# A minibinder against a deer UPAR/Ly6 domain-containing protein

The target was a UPAR/Ly6 domain-containing protein from Cervidae.

Target sequence: MILLPIVLMTLECFQCYRVNASGVCESRGGTCQTKENQQCFLRKIYEGGKLSYGHQGCSQLCIPMKLFNLNITVEYKCCQDSPLCNKF

Starting binder sequence: NEEEESKEKIIKNFIKVLEELYKEVPEKDKKAKEFLKQLKEALIDIKEHKEKGPVKIEVQVGDKIFEEIVKSSKEARKFVKKILKEIKKQ

Folding the sequences together gives this model.
Amino acid sequence: MILLPIVLMTLECFQCYRVNASGVCESRGGTCQTKENQQCFLRKIYEGGKLSYGHQGCSQLCIPMKLFNLNITVEYKCCQDSPLCNKF
Amino acid sequence: NEEEESKEKIIKNFIKVLEELYKEVPEKDKKAKEFLKQLKEALIDIKEHKEKGPVKIEVQVGDKIFEEIVKSSKEARKFVKKILKEIKKQ
């Protein structure tokens, strides 16, 4: 029986639908495992230049981007370099 | 100016452009589909905060960075198609 390593080329990420400005998950928080070729994602929303809330997760083909509109900034970050790299 | 979009409609019309392009992109092109989904979600966040007016957007595809101040749905479609073309090349 070969038990190898099937410890996986996957990545553990924080999973939180809504992270508040203090970095506390207001939803039921936890972790998720990426699937093949997925990354951790971190989405930050800033209001008036201040961090307001965010989202953490996996299971996306993530593309880094940043949007600016007057008082709102939305930032997506993608990482795959280490477990739990999508910390708020 | 019939061709200029009001500041109030720019975000709404941009979302419509993304929905149209999403239908046009083949399902197999998963990274393109995800880009359109991510961009739409971000515009919805802006819209839900009742913000209006143009949106400056920075997108990274590989080593390339695409940046535009989008002031109309015509500009939105052009900008997004340019990025979709690059995603397909990667």

All structures were modelled, and the effects on binding were predicted from them rather than measured.

## The binder's strand and helices

Consider first alanine in place of Val55, a residue on the binder's first strand that rested against target Leu67. Predicted binding hardly changed, so the starting design remained the reference, the best design so far. Alanine only grazed target Phe68 and Asn69, while the backbone of binder Gly53 gained a hydrogen bond to that asparagine. The valine contact appeared dispensable.

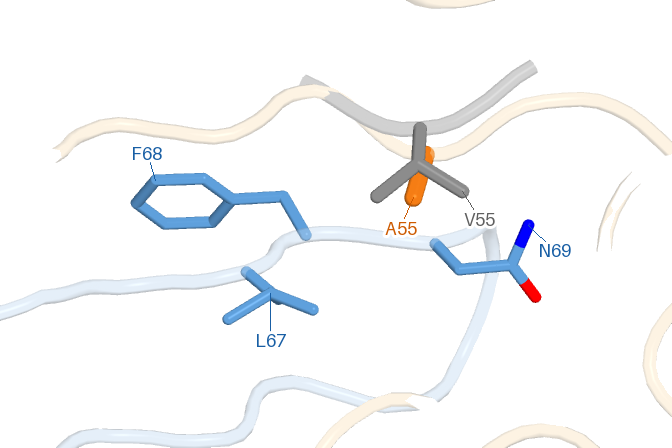
Alanine in place of Val55 near target Leu67, Phe68 and Asn69, with the old side chain gray, the new one orange and target residues blue. Dashes in these pictures mark polar contacts in a single prediction; the text counts only contacts that most of the models share.

Next under evaluation was lysine in place of Glu8, which sat on the binder's first helix without a lasting target contact. This variant was predicted to bind about as tightly as the reference and was set aside. Lysine made no lasting contact either, which probably explained why the charge reversal mattered little.

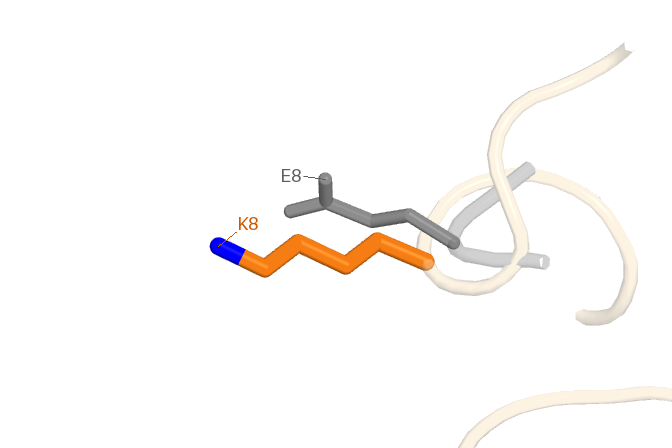
Lysine in place of Glu8, with no target residue near enough to show.

Another variant put methionine in place of Lys30, Gln38 and Leu39 on the second helix, and tyrosine in place of Glu58 on the strand. Lys30 had brushed target Leu61. Gln38 had contacted target Cys62, Ile63, Met65 and Tyr76, Leu39 had met target Met65 and Leu67, and Glu58 had engaged target Lys66 and Phe68.

The variant was computed to be about as good a binder as the reference, which stayed. Met38 lost the hydrogen bond to target Ile63 and Met39 lost target Leu67, while Tyr58 kept the backbone bond to target Lys66. Gains elsewhere may have compensated.

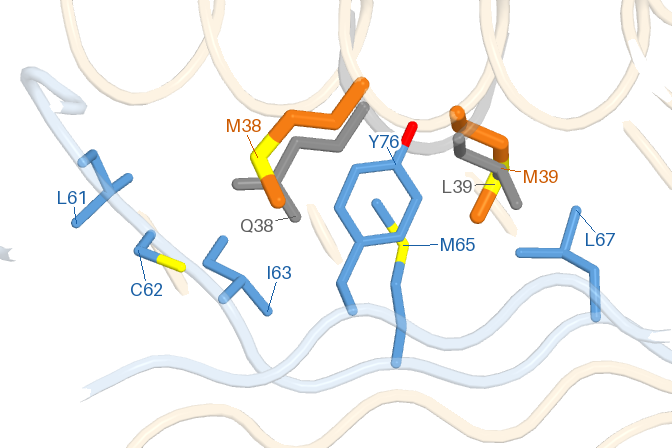
Methionine in place of Gln38 and Leu39, near target Ile63, Met65, Leu67 and Tyr76.

Glutamine in place of Lys9 and Glu51 came with glycine in place of Glu41 and arginine in place of Lys56. Lys9 had no steady partner, and Glu51, in a loop, had touched target Ile72. Glu41 on the second helix had hydrogen-bonded to target Tyr76, and Lys56 on the strand had paired with target Phe68.

Together they made little difference to predicted binding and were not kept. Gln51 added target Leu70 and a hydrogen bond to target Asn71, perhaps offsetting the bond lost at Gly41.

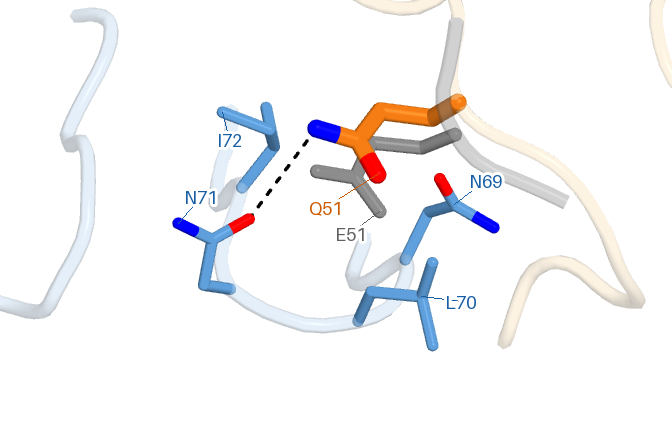
Glutamine in place of Glu51, near target Leu70, Asn71 and Ile72.

## The patch around target Leu67

Aspartate in place of Ile46 altered a second-helix residue that had nestled against target Leu67, Asn69 and Ile72. The predicted verdict was strongly unfavorable, and the reference stood. No reliable bound arrangement emerged, so new contacts could not be read. A likely cause was the cost of burying a charge against a largely hydrophobic patch.

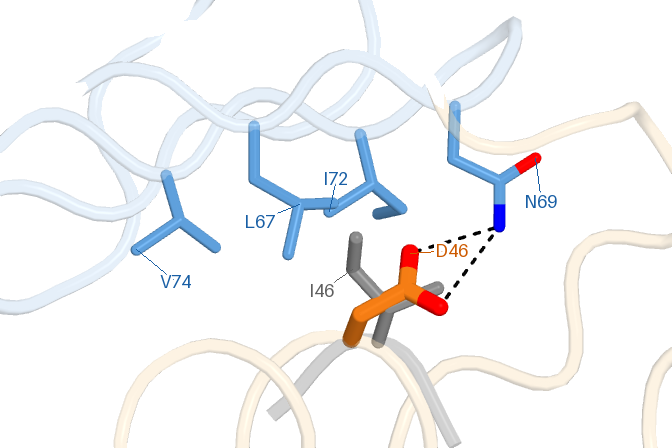
Aspartate in place of Ile46, with target Leu67, Asn69, Ile72 and Val74.

Now take isoleucine in place of Val55, the strand residue beside target Leu67. Predicted binding stayed about level, and valine was retained. Isoleucine touched the same leucine. Since alanine had also been tolerated, this position seemed insensitive to modest changes in size.

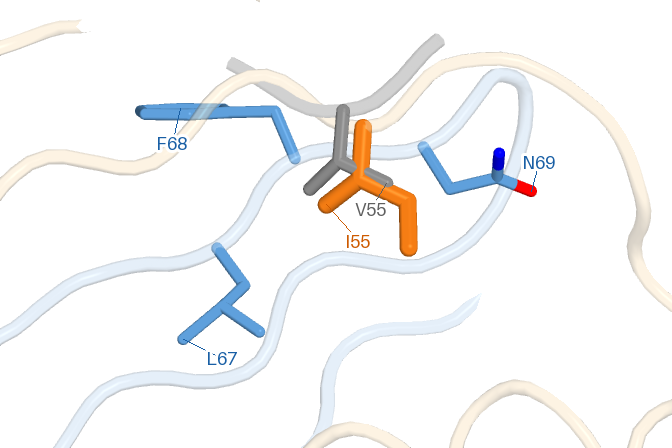
Isoleucine in place of Val55, near target Leu67, Phe68 and Asn69.

The next evaluation combined glycine in place of Ala42, alanine in place of Val59, arginine in place of Gln60 and glutamine in place of Glu75. Ala42 on the second helix had touched target Leu67 and Val74. On the strand, Val59 had met target Met65 and Gln60 had paired with target Pro64. Glu75 on the third helix had no steady partner.

The result was a tighter predicted binder, and it became the reference. The Gly42 backbone hydrogen-bonded to target Tyr76, binder Asp45 gained packing against target Ile45 and Tyr53, and both strand positions kept their partners. Removing a methyl group may have let the helix settle better, although this variant alone could not assign credit.

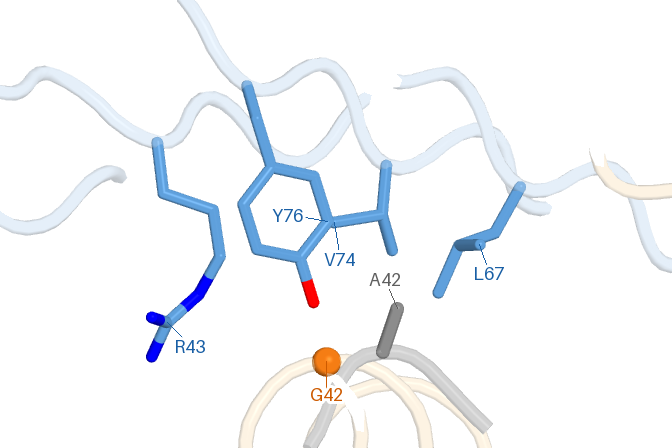
Glycine in place of Ala42, near target Arg43, Leu67, Val74 and Tyr76.

Onto this reference went valine in place of Ile11, leucine in place of Phe35, glutamine in place of Gly42 and tyrosine in place of Ile57. Ile11 on the first helix had skimmed target Asn69. On the second, Phe35 had covered target Ile63 and Met65, and Gly42 had bonded to target Tyr76. Ile57 on the strand had met target Leu67.

This variant was predicted to be a far worse binder and was dropped. Leu35 scarcely reached the target, Gln42 traded the backbone bond for packing, and Tyr57 added target Met65. Lost aromatic packing or crowding near target Leu67 could have been responsible.

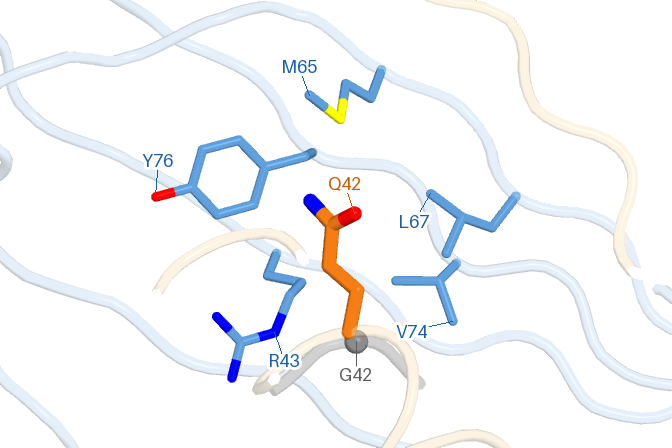
Glutamine in place of Gly42, near target Leu67, Val74 and Tyr76.

Tyrosine in place of Glu34 and Lys52 accompanied methionine in place of Gly42 and glutamine in place of Lys56. Glu34 on the second helix had contacted target Ser59, Gln60 and Leu61. The other residues had made backbone bonds to target Asn69, Tyr76 and Phe68, respectively.

The set left modelled binding much the same and was not adopted. Tyr34 hydrogen-bonded to target Gln60, and Met42 spread across target Met65, Leu67, Val74 and Tyr76. A large residue could thus fit at binder position 42 in this company, perhaps because flexible hydrophobic packing repaid the lost backbone bond.

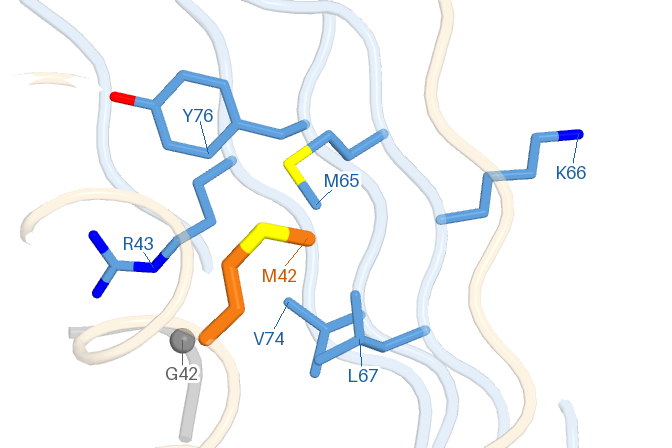
Methionine in place of Gly42, near target Met65, Leu67, Val74 and Tyr76.

## The polar contacts and the paired strand

Next came tyrosine in place of Asp45, asparagine in place of Pro54, valine in place of Lys56 and methionine in place of Ala59. Asp45 on the second helix had formed a salt bridge with target Arg43 and hydrogen bonds to target Tyr53 and His55. The others had met target Asn69, Phe68 and Met65, respectively.

The computed verdict was heavily unfavorable, leaving the reference unchanged. Tyr45 hydrogen-bonded to target Glu47 but gave up the aspartate's polar network, and binder Glu48 lost its salt bridge to target Arg18. Met59 additionally reached target Ile63. The lost charge pairs were a plausible cause, as was added bulk on the strand.

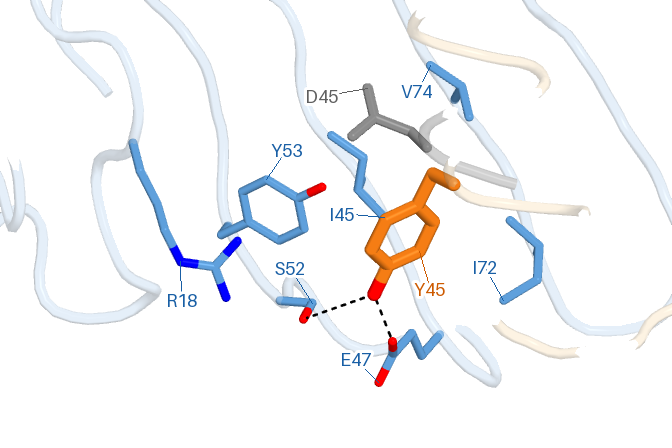
Tyrosine in place of Asp45, near target Ile45, Glu47, Tyr53 and Ile72.

Consider histidine in place of Gly53, tryptophan in place of Lys56, methionine in place of Glu58 and leucine in place of Ala59. Along this loop and strand, the old residues had contacted target Asn69, Phe68, Lys66 and Met65, respectively.

The substitutions hurt predicted binding severely and were discarded. The binder could not be placed with confidence, so contacts offered no explanation. As in the preceding variant, a residue larger than valine occupied binder position 59, a possible cause that was never isolated.

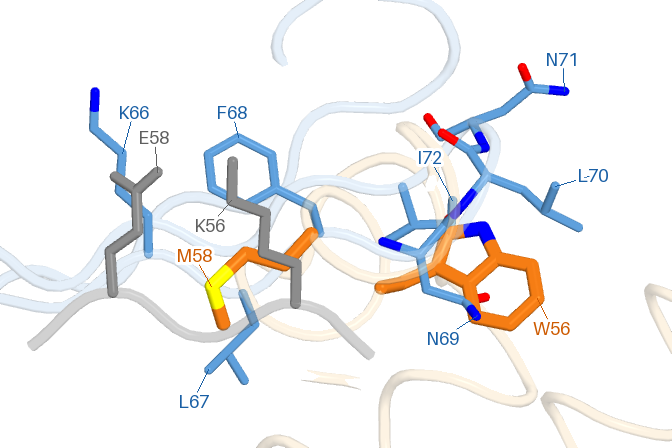
Methionine in place of Glu58 and tryptophan in place of Lys56, laid onto the reference's pose near target Lys66, Leu67 and Phe68.

## The second helix and its neighbours

It was then the turn of glutamate in place of Lys31, a second-helix residue lying against target Leu61. This variant was predicted to bind more tightly and became the reference. Glutamate touched the same leucine, so the contacts did not explain the gain. A more suitable local charge was one possibility.

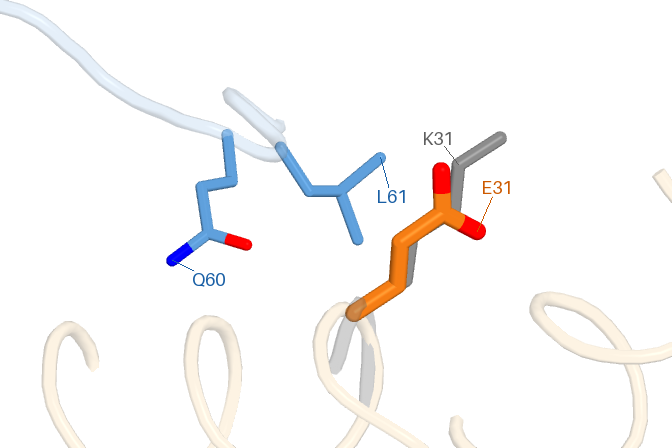
Glutamate in place of Lys31, near target Gln60 and Leu61.

Valine in place of Ile57 shortened a strand side chain that leaned on target Leu67. The variant was expected to bind about as well as the reference and was not carried forward. Valine still reached that leucine, suggesting that either branched hydrophobic residue sufficed.

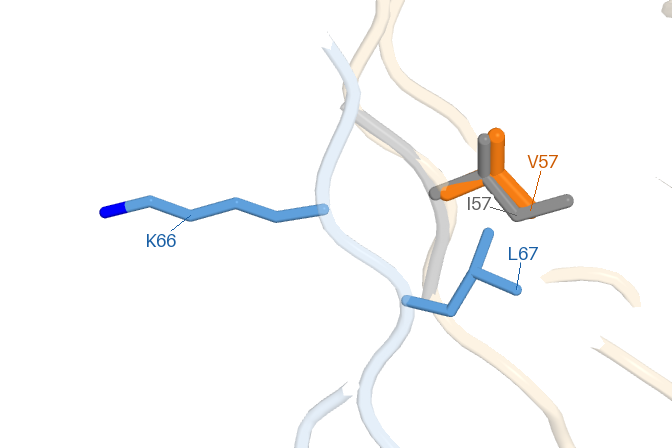
Valine in place of Ile57, near target Lys66 and Leu67.

Arginine in place of Glu34 was combined with valine in place of Phe35, lysine in place of Glu48 and glutamate in place of Pro54. Glu34 had hydrogen-bonded to target Ser59, and Phe35 had covered target Ile63 and Met65. Glu48 had paired with target Arg18, and the Pro54 backbone with target Asn69.

These substitutions weakened predicted binding and were rejected. Arg34 bonded to target Gln60 instead, Val35 lost target Met65, and Lys48 lost the salt bridge, while Glu54 kept the backbone bond. Reduced hydrophobic cover and a positive charge near the target's arginine may both have contributed.

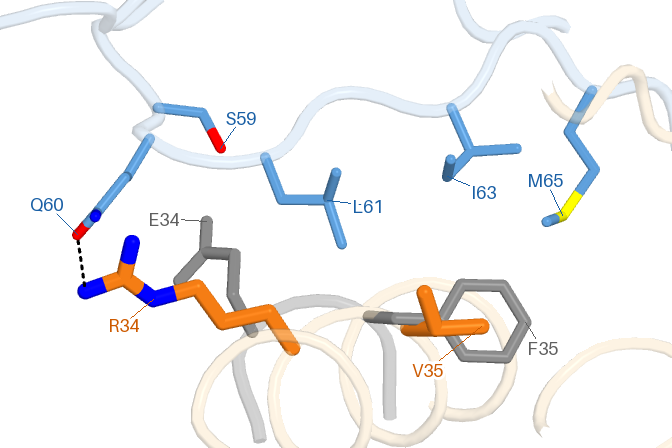
Arginine in place of Glu34 and valine in place of Phe35, near target Ser59, Gln60, Ile63 and Met65.

Alanine in place of Gly42 restored the starting residue where the backbone had bonded to target Tyr76. The predicted verdict was unfavorable, so glycine stayed. Alanine regained target Leu67 and Val74, but the backbone bond vanished, as did the bond from binder Gln38 to target Arg43. This isolated a benefit of glycine over alanine. The methyl group probably disturbed these bonds without supplying methionine's broader packing.

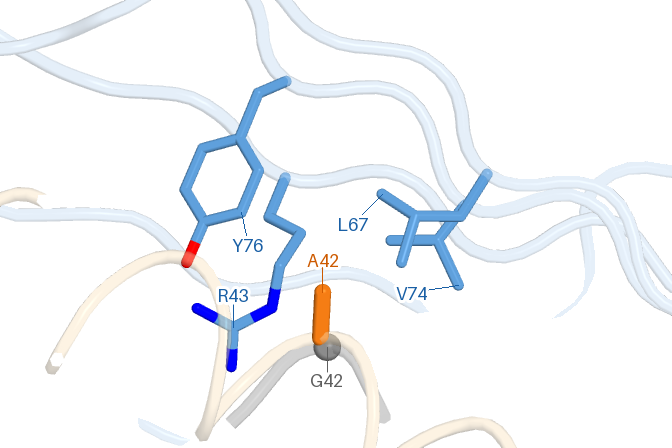
Alanine in place of Gly42, near target Arg43, Leu67, Val74 and Tyr76.

Now take alanine in place of Leu39 and Arg60, with arginine in place of Glu51 and Lys56. Leu39 had pressed against target Met65 and Leu67, and the others had met target Pro64, Ile72 and Phe68, respectively.

Predicted binding suffered, and the reference held. Arg51 gained a salt bridge to target Glu47, but binder His49 lost its hydrogen bond to that residue, and Ala39 made only glancing contact. The strand's backbone bonds survived. Losing the leucine's packing may have outweighed the new charge pair.

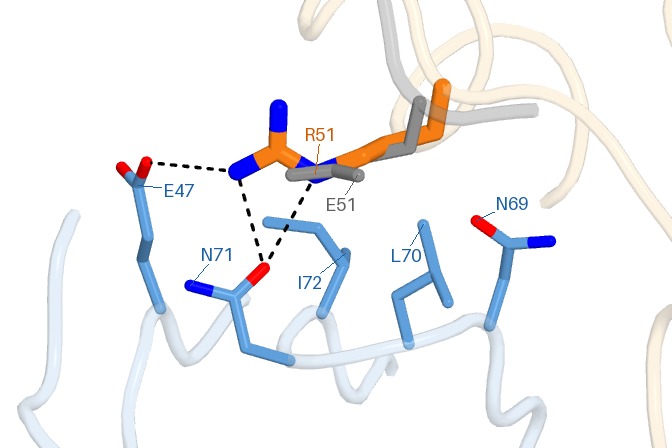
Arginine in place of Glu51, near target Glu47, Asn71 and Ile72.

## The whole interface

The best design carried glutamate in place of Lys31, glycine in place of Ala42, alanine in place of Val59, arginine in place of Gln60 and glutamine in place of Glu75. It was predicted to bind far better than the starting design.

Final binder sequence: NEEEESKEKIIKNFIKVLEELYKEVPEKDKEAKEFLKQLKEGLIDIKEHKEKGPVKIEARVGDKIFEEIVKSSKQARKFVKKILKEIKKQ

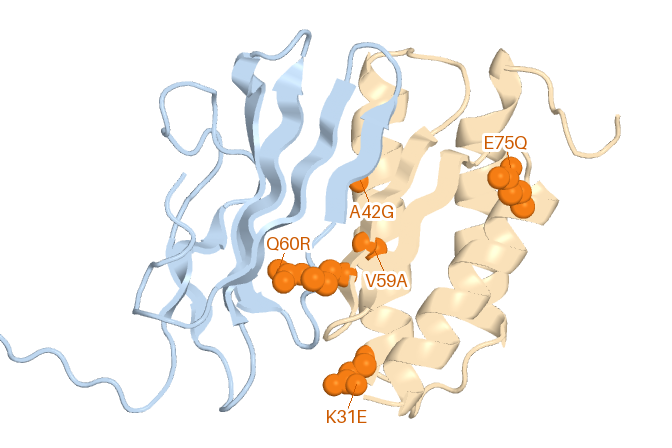
The final complex, with the target pale blue, the binder pale orange and side chains that differ from the start as orange spheres.

The predictions favored a binder that paired a strand with target Pro64, Lys66 and Phe68 through backbone hydrogen bonds and laid a helix alongside. Hydrophobic binder residues Phe35, Leu39, Ile46 and Ile57 covered target Ile63, Met65 and Leu67. Acidic binder residues Glu41 and Asp45 met target Arg43, and binder Glu48 met target Arg18. Single substitutions supported glutamate over lysine at binder position 31 and glycine over alanine at 42, while positions 55 and 57 tolerated modest aliphatic changes.

The clearest thing to avoid was aspartate in place of the hydrophobic Ile46. Less certainly, because these substitutions came in groups, the predictions disfavored shrinking binder Phe35 or Leu39, removing the acids at 45 or 48, and putting a residue larger than valine at 59.